A binder for the 8-oxo-dGTP diphosphatase of Halodesulfovibrio has to satisfy a chemically mixed site. Acidic and basic side chains lie among aromatic rings and aliphatic patches, so covering the nonpolar surface also means accommodating the charges beside it.

Target sequence: MKKAITVVAGIVWDGERYLAARRPANAPFGGFWEFPGGKIEPGETPEAALVREFQEELDITPTEWKYWQTLTHEYEELIVTLLFFHITAFEGTLIPQEGHTVQWVMPHEACELDFLKADIPIVQALTTLA

The starting design is a helical minibinder of 75 residues: MSAREEIKELFERAVEKIIERIGEEKLSKEELKRAFRLIEEIYEEFKDAPDAYDLIPAAEALDGVFEYFEKLKKR

A model of the two together, with the target as the first chain:
């Protein structure tokens, strides 16, 4: 049976720009860009996972969010369900905790960044949001 | 289960599936050695990954190996 996981990811907005995170150079796919987030743990709601992951990765606490959409990616040995949330408010000072470099980008600028393949449909969809 | 354990399980299942597919086909010893070397190289990159989000790029890399060996089977 193929392994299945559910992952939450957050699009953090500051005006018309959103937060893009670049993986550390010595990590797998180092230098590629992604949306912050992570796996939902057993017994955890998606919203709790979102808050926990942002606290762990960026030292911020989301306070306003809205579910946006779900993507499913099927690989030979893995099925991934990605739950994307818009995050429109947070508390704390954003400080990467895991070696990421962060950048606030306009949606059209993000198309020039090397995002992980699984995230590319989201980067493209964000260019057409009203 | 930790992200390290989940990555290890992903690679172990990939090895098992390659053995099944290659064992049913006419691949040479050199092709088998190359397949397992490619998986090992990818595993070495991901074995110390910090979180489960790394399962996605690991799965993508493994799909590339499967596609490569599907092409070899067609000769």
């Amino acid at each position: 049976m193929k392994k299945a996981i559910t992952v939450v990811a957050g699009i953090v907005w500051d005006g018309e720009r959103y937060l893009a995170a670049r993986r550390p150079a010595n990590a797998p796919f180092g230098g590629f860009w992604e949306f912050p987030g992570g796996k939902i743990e057993p017994g955890e709601t998606p919203e709790a996972a979102l808050v926990r992951e942002f606290q762990e990765e960026l030292d911020i606490t989301p306070t306003e969010w809205k579910y946006w959409q779900t993507l499913t990616h099927e690989y030979e040995e893995l099925i991934v369900t990605l739950l994307f949330f818009h995050i429109t408010a947070f508390e704390g000072t954003l400080i990467p905790q895991e070696g990421h470099t962060v950048q606030w980008v306009m949606p059209h600028e993000a198309c020039e960044l090397d995002f992980l393949k699984a995230d590319i449909p989201i980067v493209q969809a964000l260019t057409t949001l009203a | 289960m930790s992200a390290r354990e989940e990555i290890k399980e992903l690679f172990e299942r990939a090895v098992e599936k390659i053995i099944e597919r290659i064992g049913e086909e006419k691949l040479s010893k050199e092709e088998l050695k190359r397949a397992f070397r490619l998986i090992e190289e990818i595993y070495e990159e991901f074995k110390d990954a910090p979180d489960a989000y790394d399962l996605i790029p690991a799965a993508e890399a493994l799909d590339g190996v499967f596609e490569y060996f599907e092409k070899l089977k067609k000769r």

All structures and outcomes here are computational predictions, untested by experiment. Each candidate is made from the best design so far, called the parent, and compared with it. Mutations are always in the binder.

## Candidate 1: Glu45 to Tyr

Glu45, in helix 2, rests against target Pro28. Following its mutation to Tyr, predicted affinity is roughly maintained, and the parent stays. The tyrosine keeps that contact and adds a hydrogen bond to the backbone of target Phe29, which may only repay the cost of displacing water.

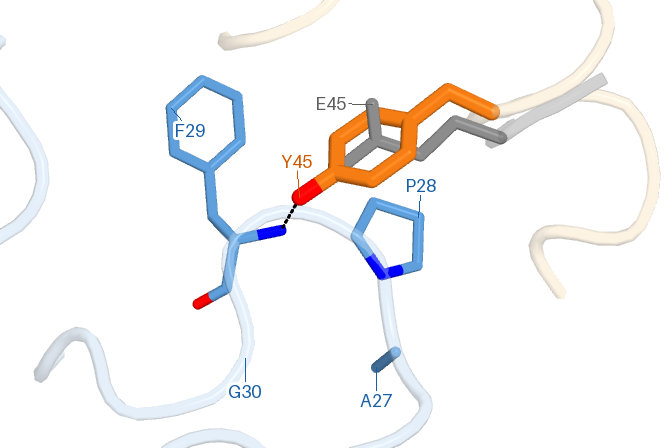
Glu45 to Tyr near target Pro28 and Phe29, with the old side chain gray, the new one orange and target residues blue. In every panel, a dashed line is a polar contact in that particular model; only those that persist from model to model count as bonds in the text.

## Candidate 2: Asp63 to Ser

Asp63, in helix 3, lies against target Tyr75 and Glu76 and hydrogen-bonds to the latter's backbone. The predicted effect of serine on binding is negative, and Asp63 is retained. The candidate has no reliable modelled placement, but serine may be too short to preserve the hydrogen bond.

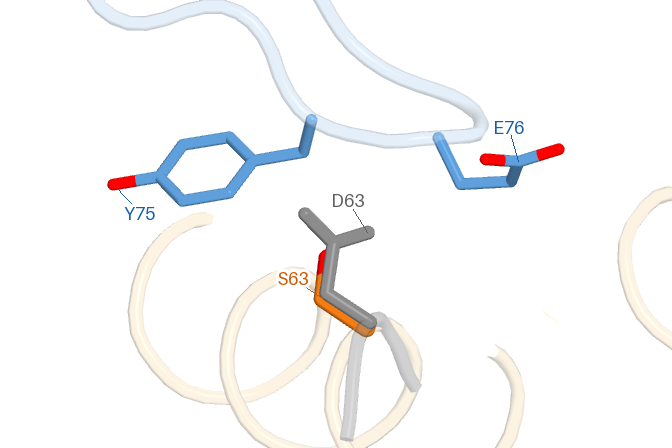
Asp63 to Ser beside target Tyr75 and Glu76.

## Candidate 3: Tyr53 to Lys

Tyr53, in helix 3, touches target Val7, Glu34 and Leu116 and hydrogen-bonds to Asp119. With lysine here, predicted affinity increases, and this candidate becomes the parent. Lys53 forms salt bridges with target Glu34 and Glu57 and lies against Gly37. A flexible cation apparently suits this acidic pocket better than an aromatic ring.

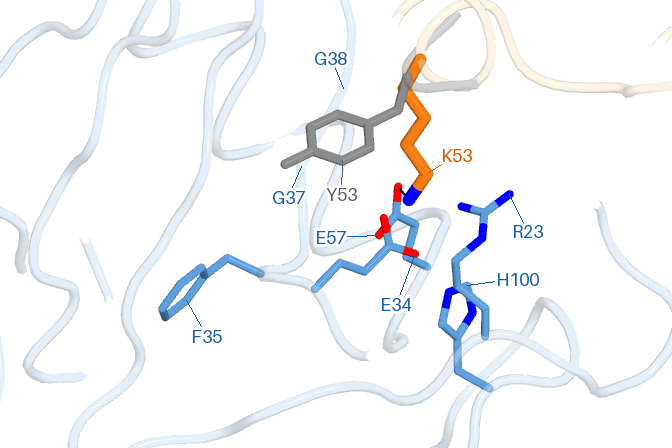
Tyr53 to Lys among target residues including Glu34, Gly37 and Glu57.

## Candidate 4: Leu10 to Ile

Leu10, in helix 1, contacts target Glu77. With isoleucine, computed binding moves sharply downward, and the parent is unchanged. No dependable bound structure emerges. Branching closer to the backbone may disturb packing in this particular parent, though the contacts do not explain so large a loss.

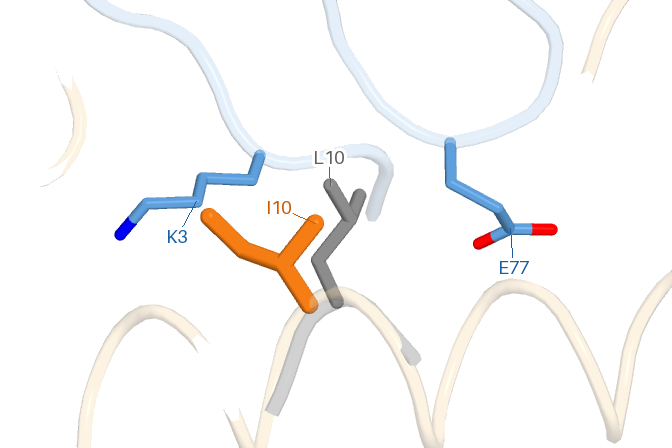
Leu10 to Ile, overlaid on the parent's pose, with target Lys3 and Glu77.

## Candidate 5: Glu6 to Arg, Phe46 to Tyr

Glu6, in helix 1, forms salt bridges with target Lys3 and Lys39, while Phe46, in helix 2, covers target Pro28 and Phe29. The double mutant is predicted to underperform the parent by a wide margin and is set aside. Its placement is uncertain. Arginine could repel the lysines and the tyrosine hydroxyl could be costly to bury, but their effects cannot be separated.

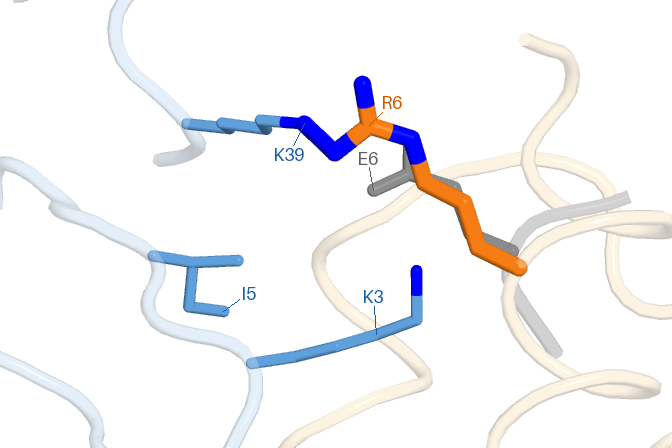
Glu6 to Arg near target Lys3, Ile5 and Lys39.

## Candidate 6: Phe46 to Leu

When leucine replaces the Phe46 ring that lies on target Pro28 and Phe29, modelled binding declines steeply, so phenylalanine stays. The complex cannot be modelled with confidence. Leucine is hydrophobic too, but probably cannot replace the flat face that a ring offers to proline and to another aromatic group.

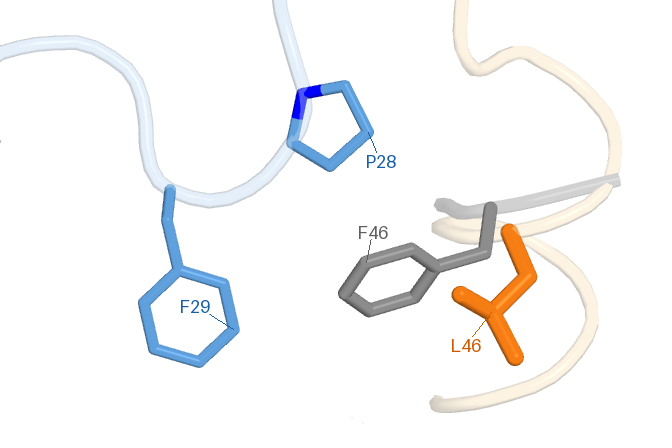
Phe46 to Leu, overlaid on the parent's pose, with target Pro28 and Phe29.

## Candidate 7: Glu6 to Asp

This mutation shortens Glu6, the partner of target Lys3 and Lys39, while keeping its charge. Predicted affinity decreases greatly, and the parent stands. No trustworthy pose is available, but the result suggests that the carboxylate needs glutamate's reach to engage the lysines.

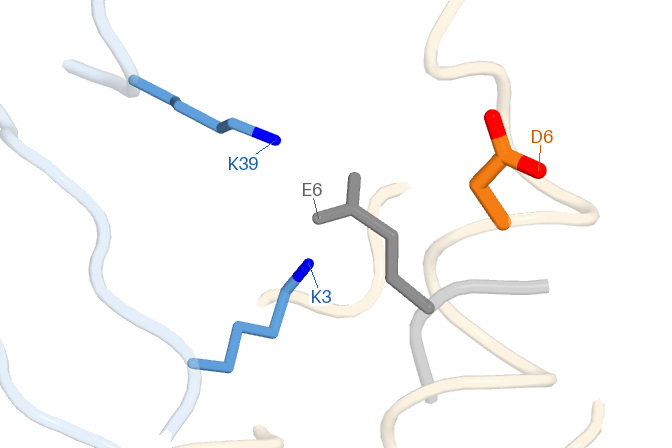
Glu6 to Asp, overlaid on the parent's pose, with target Lys3 and Lys39.

## Candidate 8: Glu45 to Lys

In the current parent, Glu45 only grazes target Pro28. The computed effect of lysine on binding is positive, and the mutation is carried forward. Lys45 makes equally little contact, while binder Lys53 gains a contact with target Gly38. The benefit may come from longer-range electrostatics or a small shift in how the binder sits.

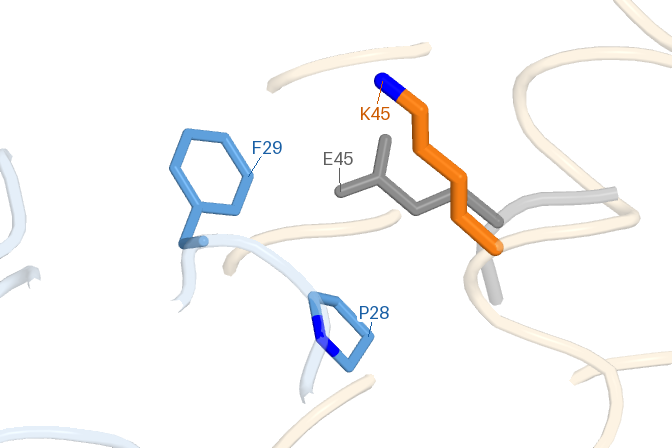
Glu45 to Lys near target Pro28 and Phe29.

## Candidate 9: Ile56 to Asn

Ile56, in helix 3, nestles against target Tyr75 and Val80. The asparagine variant has far lower predicted affinity than the parent and is dropped. Its binding geometry is unresolved. A polar amide would probably give up hydrophobic packing and shed water without finding compensating hydrogen bonds.

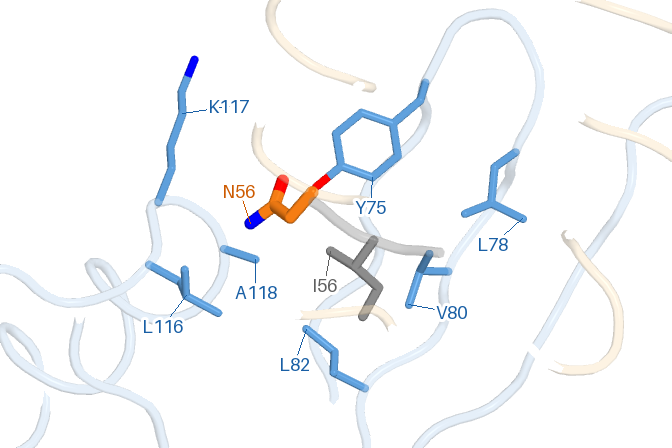
Ile56 to Asn, overlaid on the parent's pose, with target residues including Tyr75 and Val80.

## Candidate 10: Ala59 to Arg

The methyl group of Ala59, in helix 3, meets target Tyr75 and Leu78. Arginine sends predicted binding steeply downward, and alanine is kept. No convincing arrangement is found for the complex, plausibly because a long, charged side chain cannot fit this close nonpolar contact.

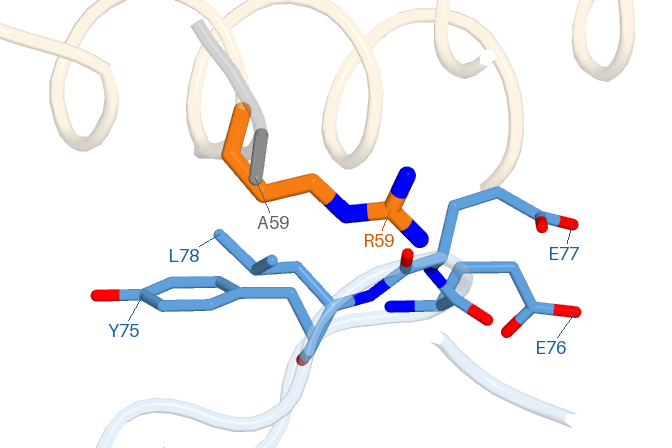
Ala59 to Arg, overlaid on the parent's pose, with target Tyr75 through Leu78.

## Candidate 11: Leu10 to Ile, Val15 to Lys

In helix 1, Leu10 touches target Glu77, and Val15 has no lasting target contact. The double mutant is predicted to outbind the parent and replaces it. Ile10 touches target Lys3 as well as Glu77, Lys15 stays off the interface, and binder Phe66 loses its contact with target Glu77.

Isoleucine fares very poorly in candidate 4, so its effect seems to depend on context. Both Lys15 and Lys45 are absent from that earlier binder, and the reversal cannot be assigned to either alone.

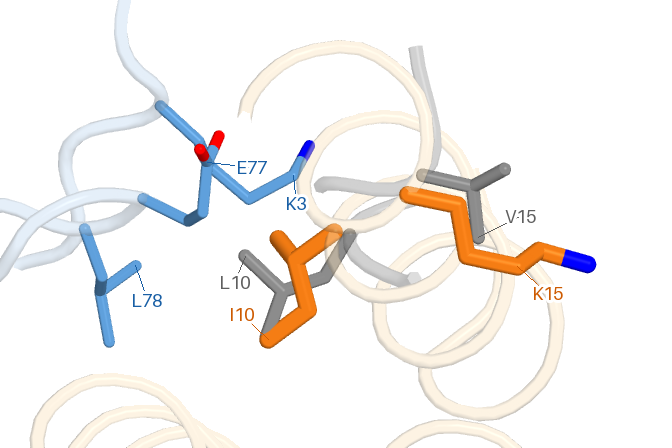
Leu10 to Ile and Val15 to Lys, with target Lys3, Glu77 and Leu78.

## Candidate 12: Phe46 to Met

When methionine takes the place of Phe46 against target Pro28 and Phe29, predicted binding declines severely, and the parent is retained. Met46 still touches both residues. Taken with the leucine result, this suggests that the patch favors the breadth and rigidity of a phenyl ring.

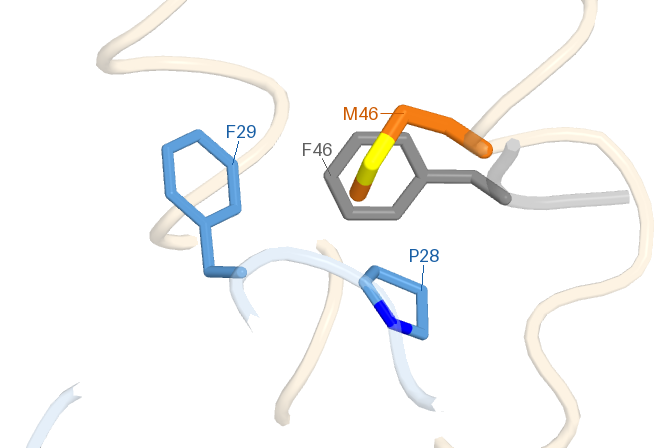
Phe46 to Met beside target Pro28 and Phe29.

## Candidate 13: Ala49 to Ser

Ala49 lies in the loop between helices 2 and 3, without a regular target partner. After mutation to serine, computed affinity increases, giving a new parent. Ser49 has no such partner either, so contacts do not explain the gain; an effect on loop shape or solvation is possible.

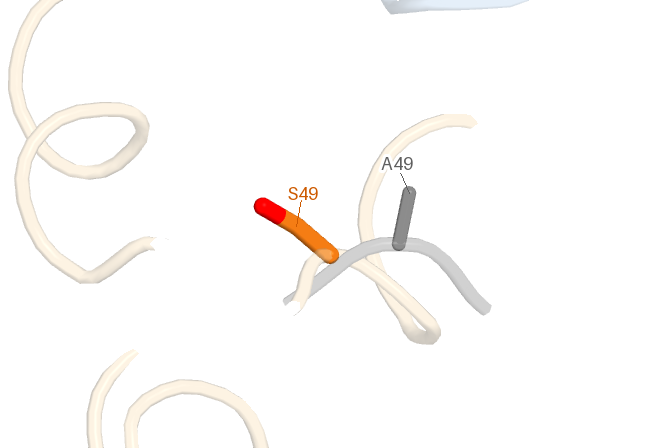
Ala49 to Ser, with no target residue close enough to draw.

## Candidate 14: Glu16 to Arg, Glu24 to Pro, Pro50 to Asp

Glu16 is in helix 1, Glu24 and Pro50 are in loops, and none consistently touches the target. The combined effect on predicted binding is positive, and all three mutations are kept. The new residues also lie outside the interface. They may act through surface charge or loop geometry, but none can be credited individually.

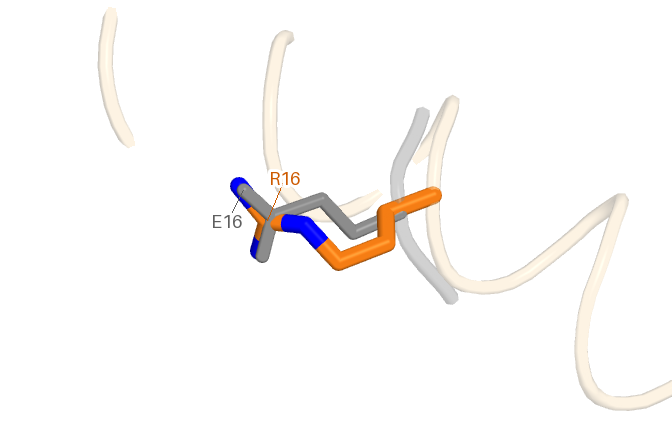
Glu16 to Arg, with no target residue in drawing range.

## Candidate 15: Ala3 to Pro, Leu38 to Glu, Glu40 to Asp

Ala3 in helix 1 and Leu38 and Glu40 in helix 2 make no persistent target contact. The variant's predicted affinity roughly matches that of the parent, which stays. The replacements do not engage the target either, and appear to be tolerated as a group.

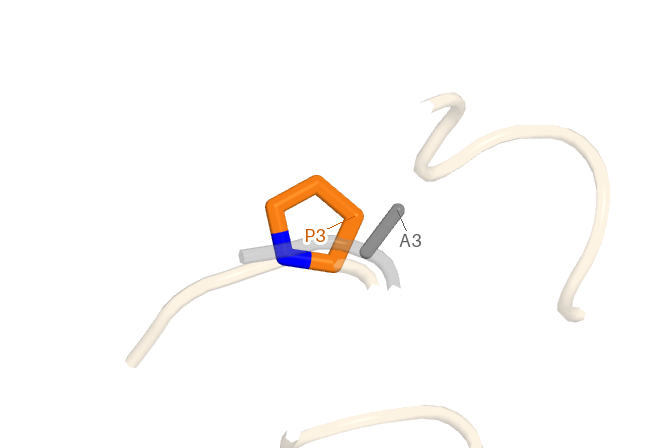
Ala3 to Pro, with no target residue near enough to show.

## Candidate 16: Ala3 to Pro

Here Ala3, away from the interface, is mutated alone. Computed binding shows no clear shift, and the mutation is not adopted. Pro3 gains no stable contact. Proline often disrupts helices, but is probably harmless this near the start of one.

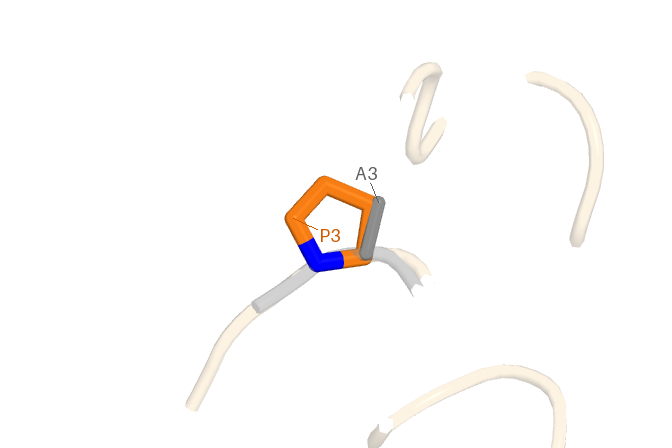
Ala3 to Pro alone, with no target residue in drawing range.

## Candidate 17: Arg21 to Lys

Arg21, in helix 1, forms a salt bridge with target Glu76. The lysine variant about equals the parent in predicted binding, and arginine remains. Lys21 preserves the bridge, suggesting that positive charge matters more here than the group carrying it.

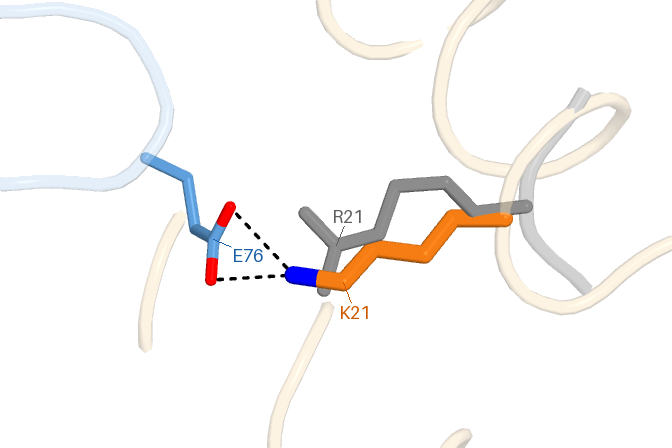
Arg21 to Lys beside target Glu76.

## Candidate 18: Asp54 to His

Asp54, in helix 3, forms a salt bridge with target Arg23. When histidine is introduced, modelled binding declines sharply, and aspartate is kept. His54 still hydrogen-bonds to target Arg23, but a bulkier, mostly neutral ring is probably a poor substitute for a carboxylate.

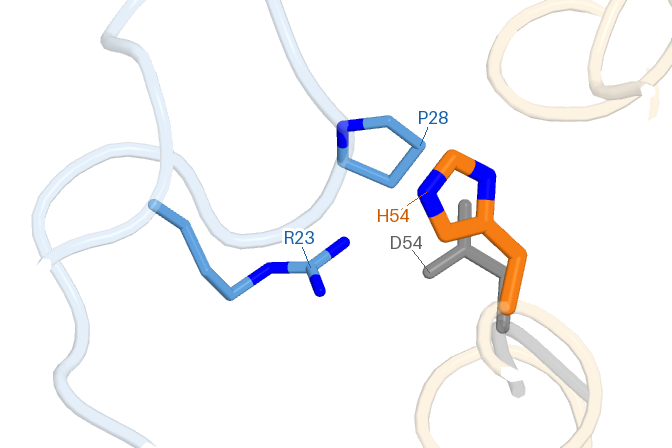
Asp54 to His near target Arg23 and Pro28.

## What the predictions favor

The best design is candidate 14, predicted to bind far better than the start. It carries Leu10 to Ile, Val15 to Lys, Glu16 to Arg, Glu24 to Pro, Glu45 to Lys, Ala49 to Ser, Pro50 to Asp and Tyr53 to Lys.

Final sequence: MSAREEIKEIFERAKRKIIERIGPEKLSKEELKRAFRLIEEIYEKFKDSDDAKDLIPAAEALDGVFEYFEKLKKR

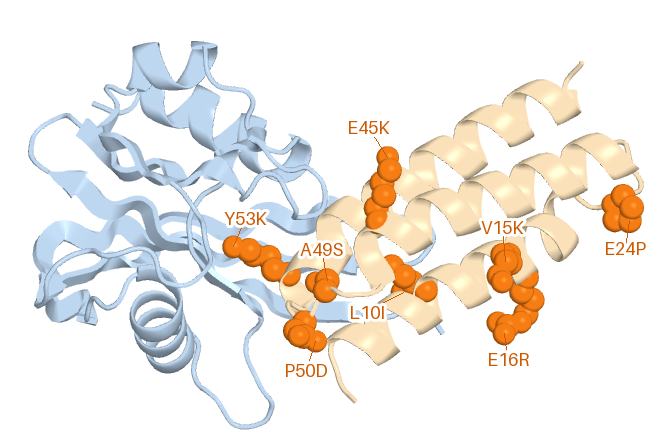
The final complex, with the target pale blue, the binder pale orange and side chains that differ from the start as orange spheres.

Helix 3 carries much of the modelled interface. The predictions favor a cation at binder position 53, where the final lysine pairs with target Glu34, hydrogen-bonds to the Gly37 backbone and touches Gly38. They also favor a carboxylate at 54 for target Arg23, a hydrophobic side chain at 56 and a small one at 59 around target Tyr75, and aspartate at 63 for the backbone of target Glu76.

The other helices extend this surface. Phenylalanine is preferred at 46 against target Pro28 and Phe29, and glutamate at 6 for target Lys3 and Lys39. Binder Arg13, Lys17 and Arg21 complement the target's acidic Glu76 and Glu77, though only position 21 is varied, and lysine serves about as well there. Lysine at 45 and serine at 49 help with little or no direct contact, while isoleucine at 10 depends on its background.

The predictions argue against polarity at 56, charged bulk at 59, and loss of the acids at 54 and 63. They also caution against seemingly conservative mutations that shorten Glu6 or remove the ring of Phe46, where reach and shape appear to matter along with chemical class.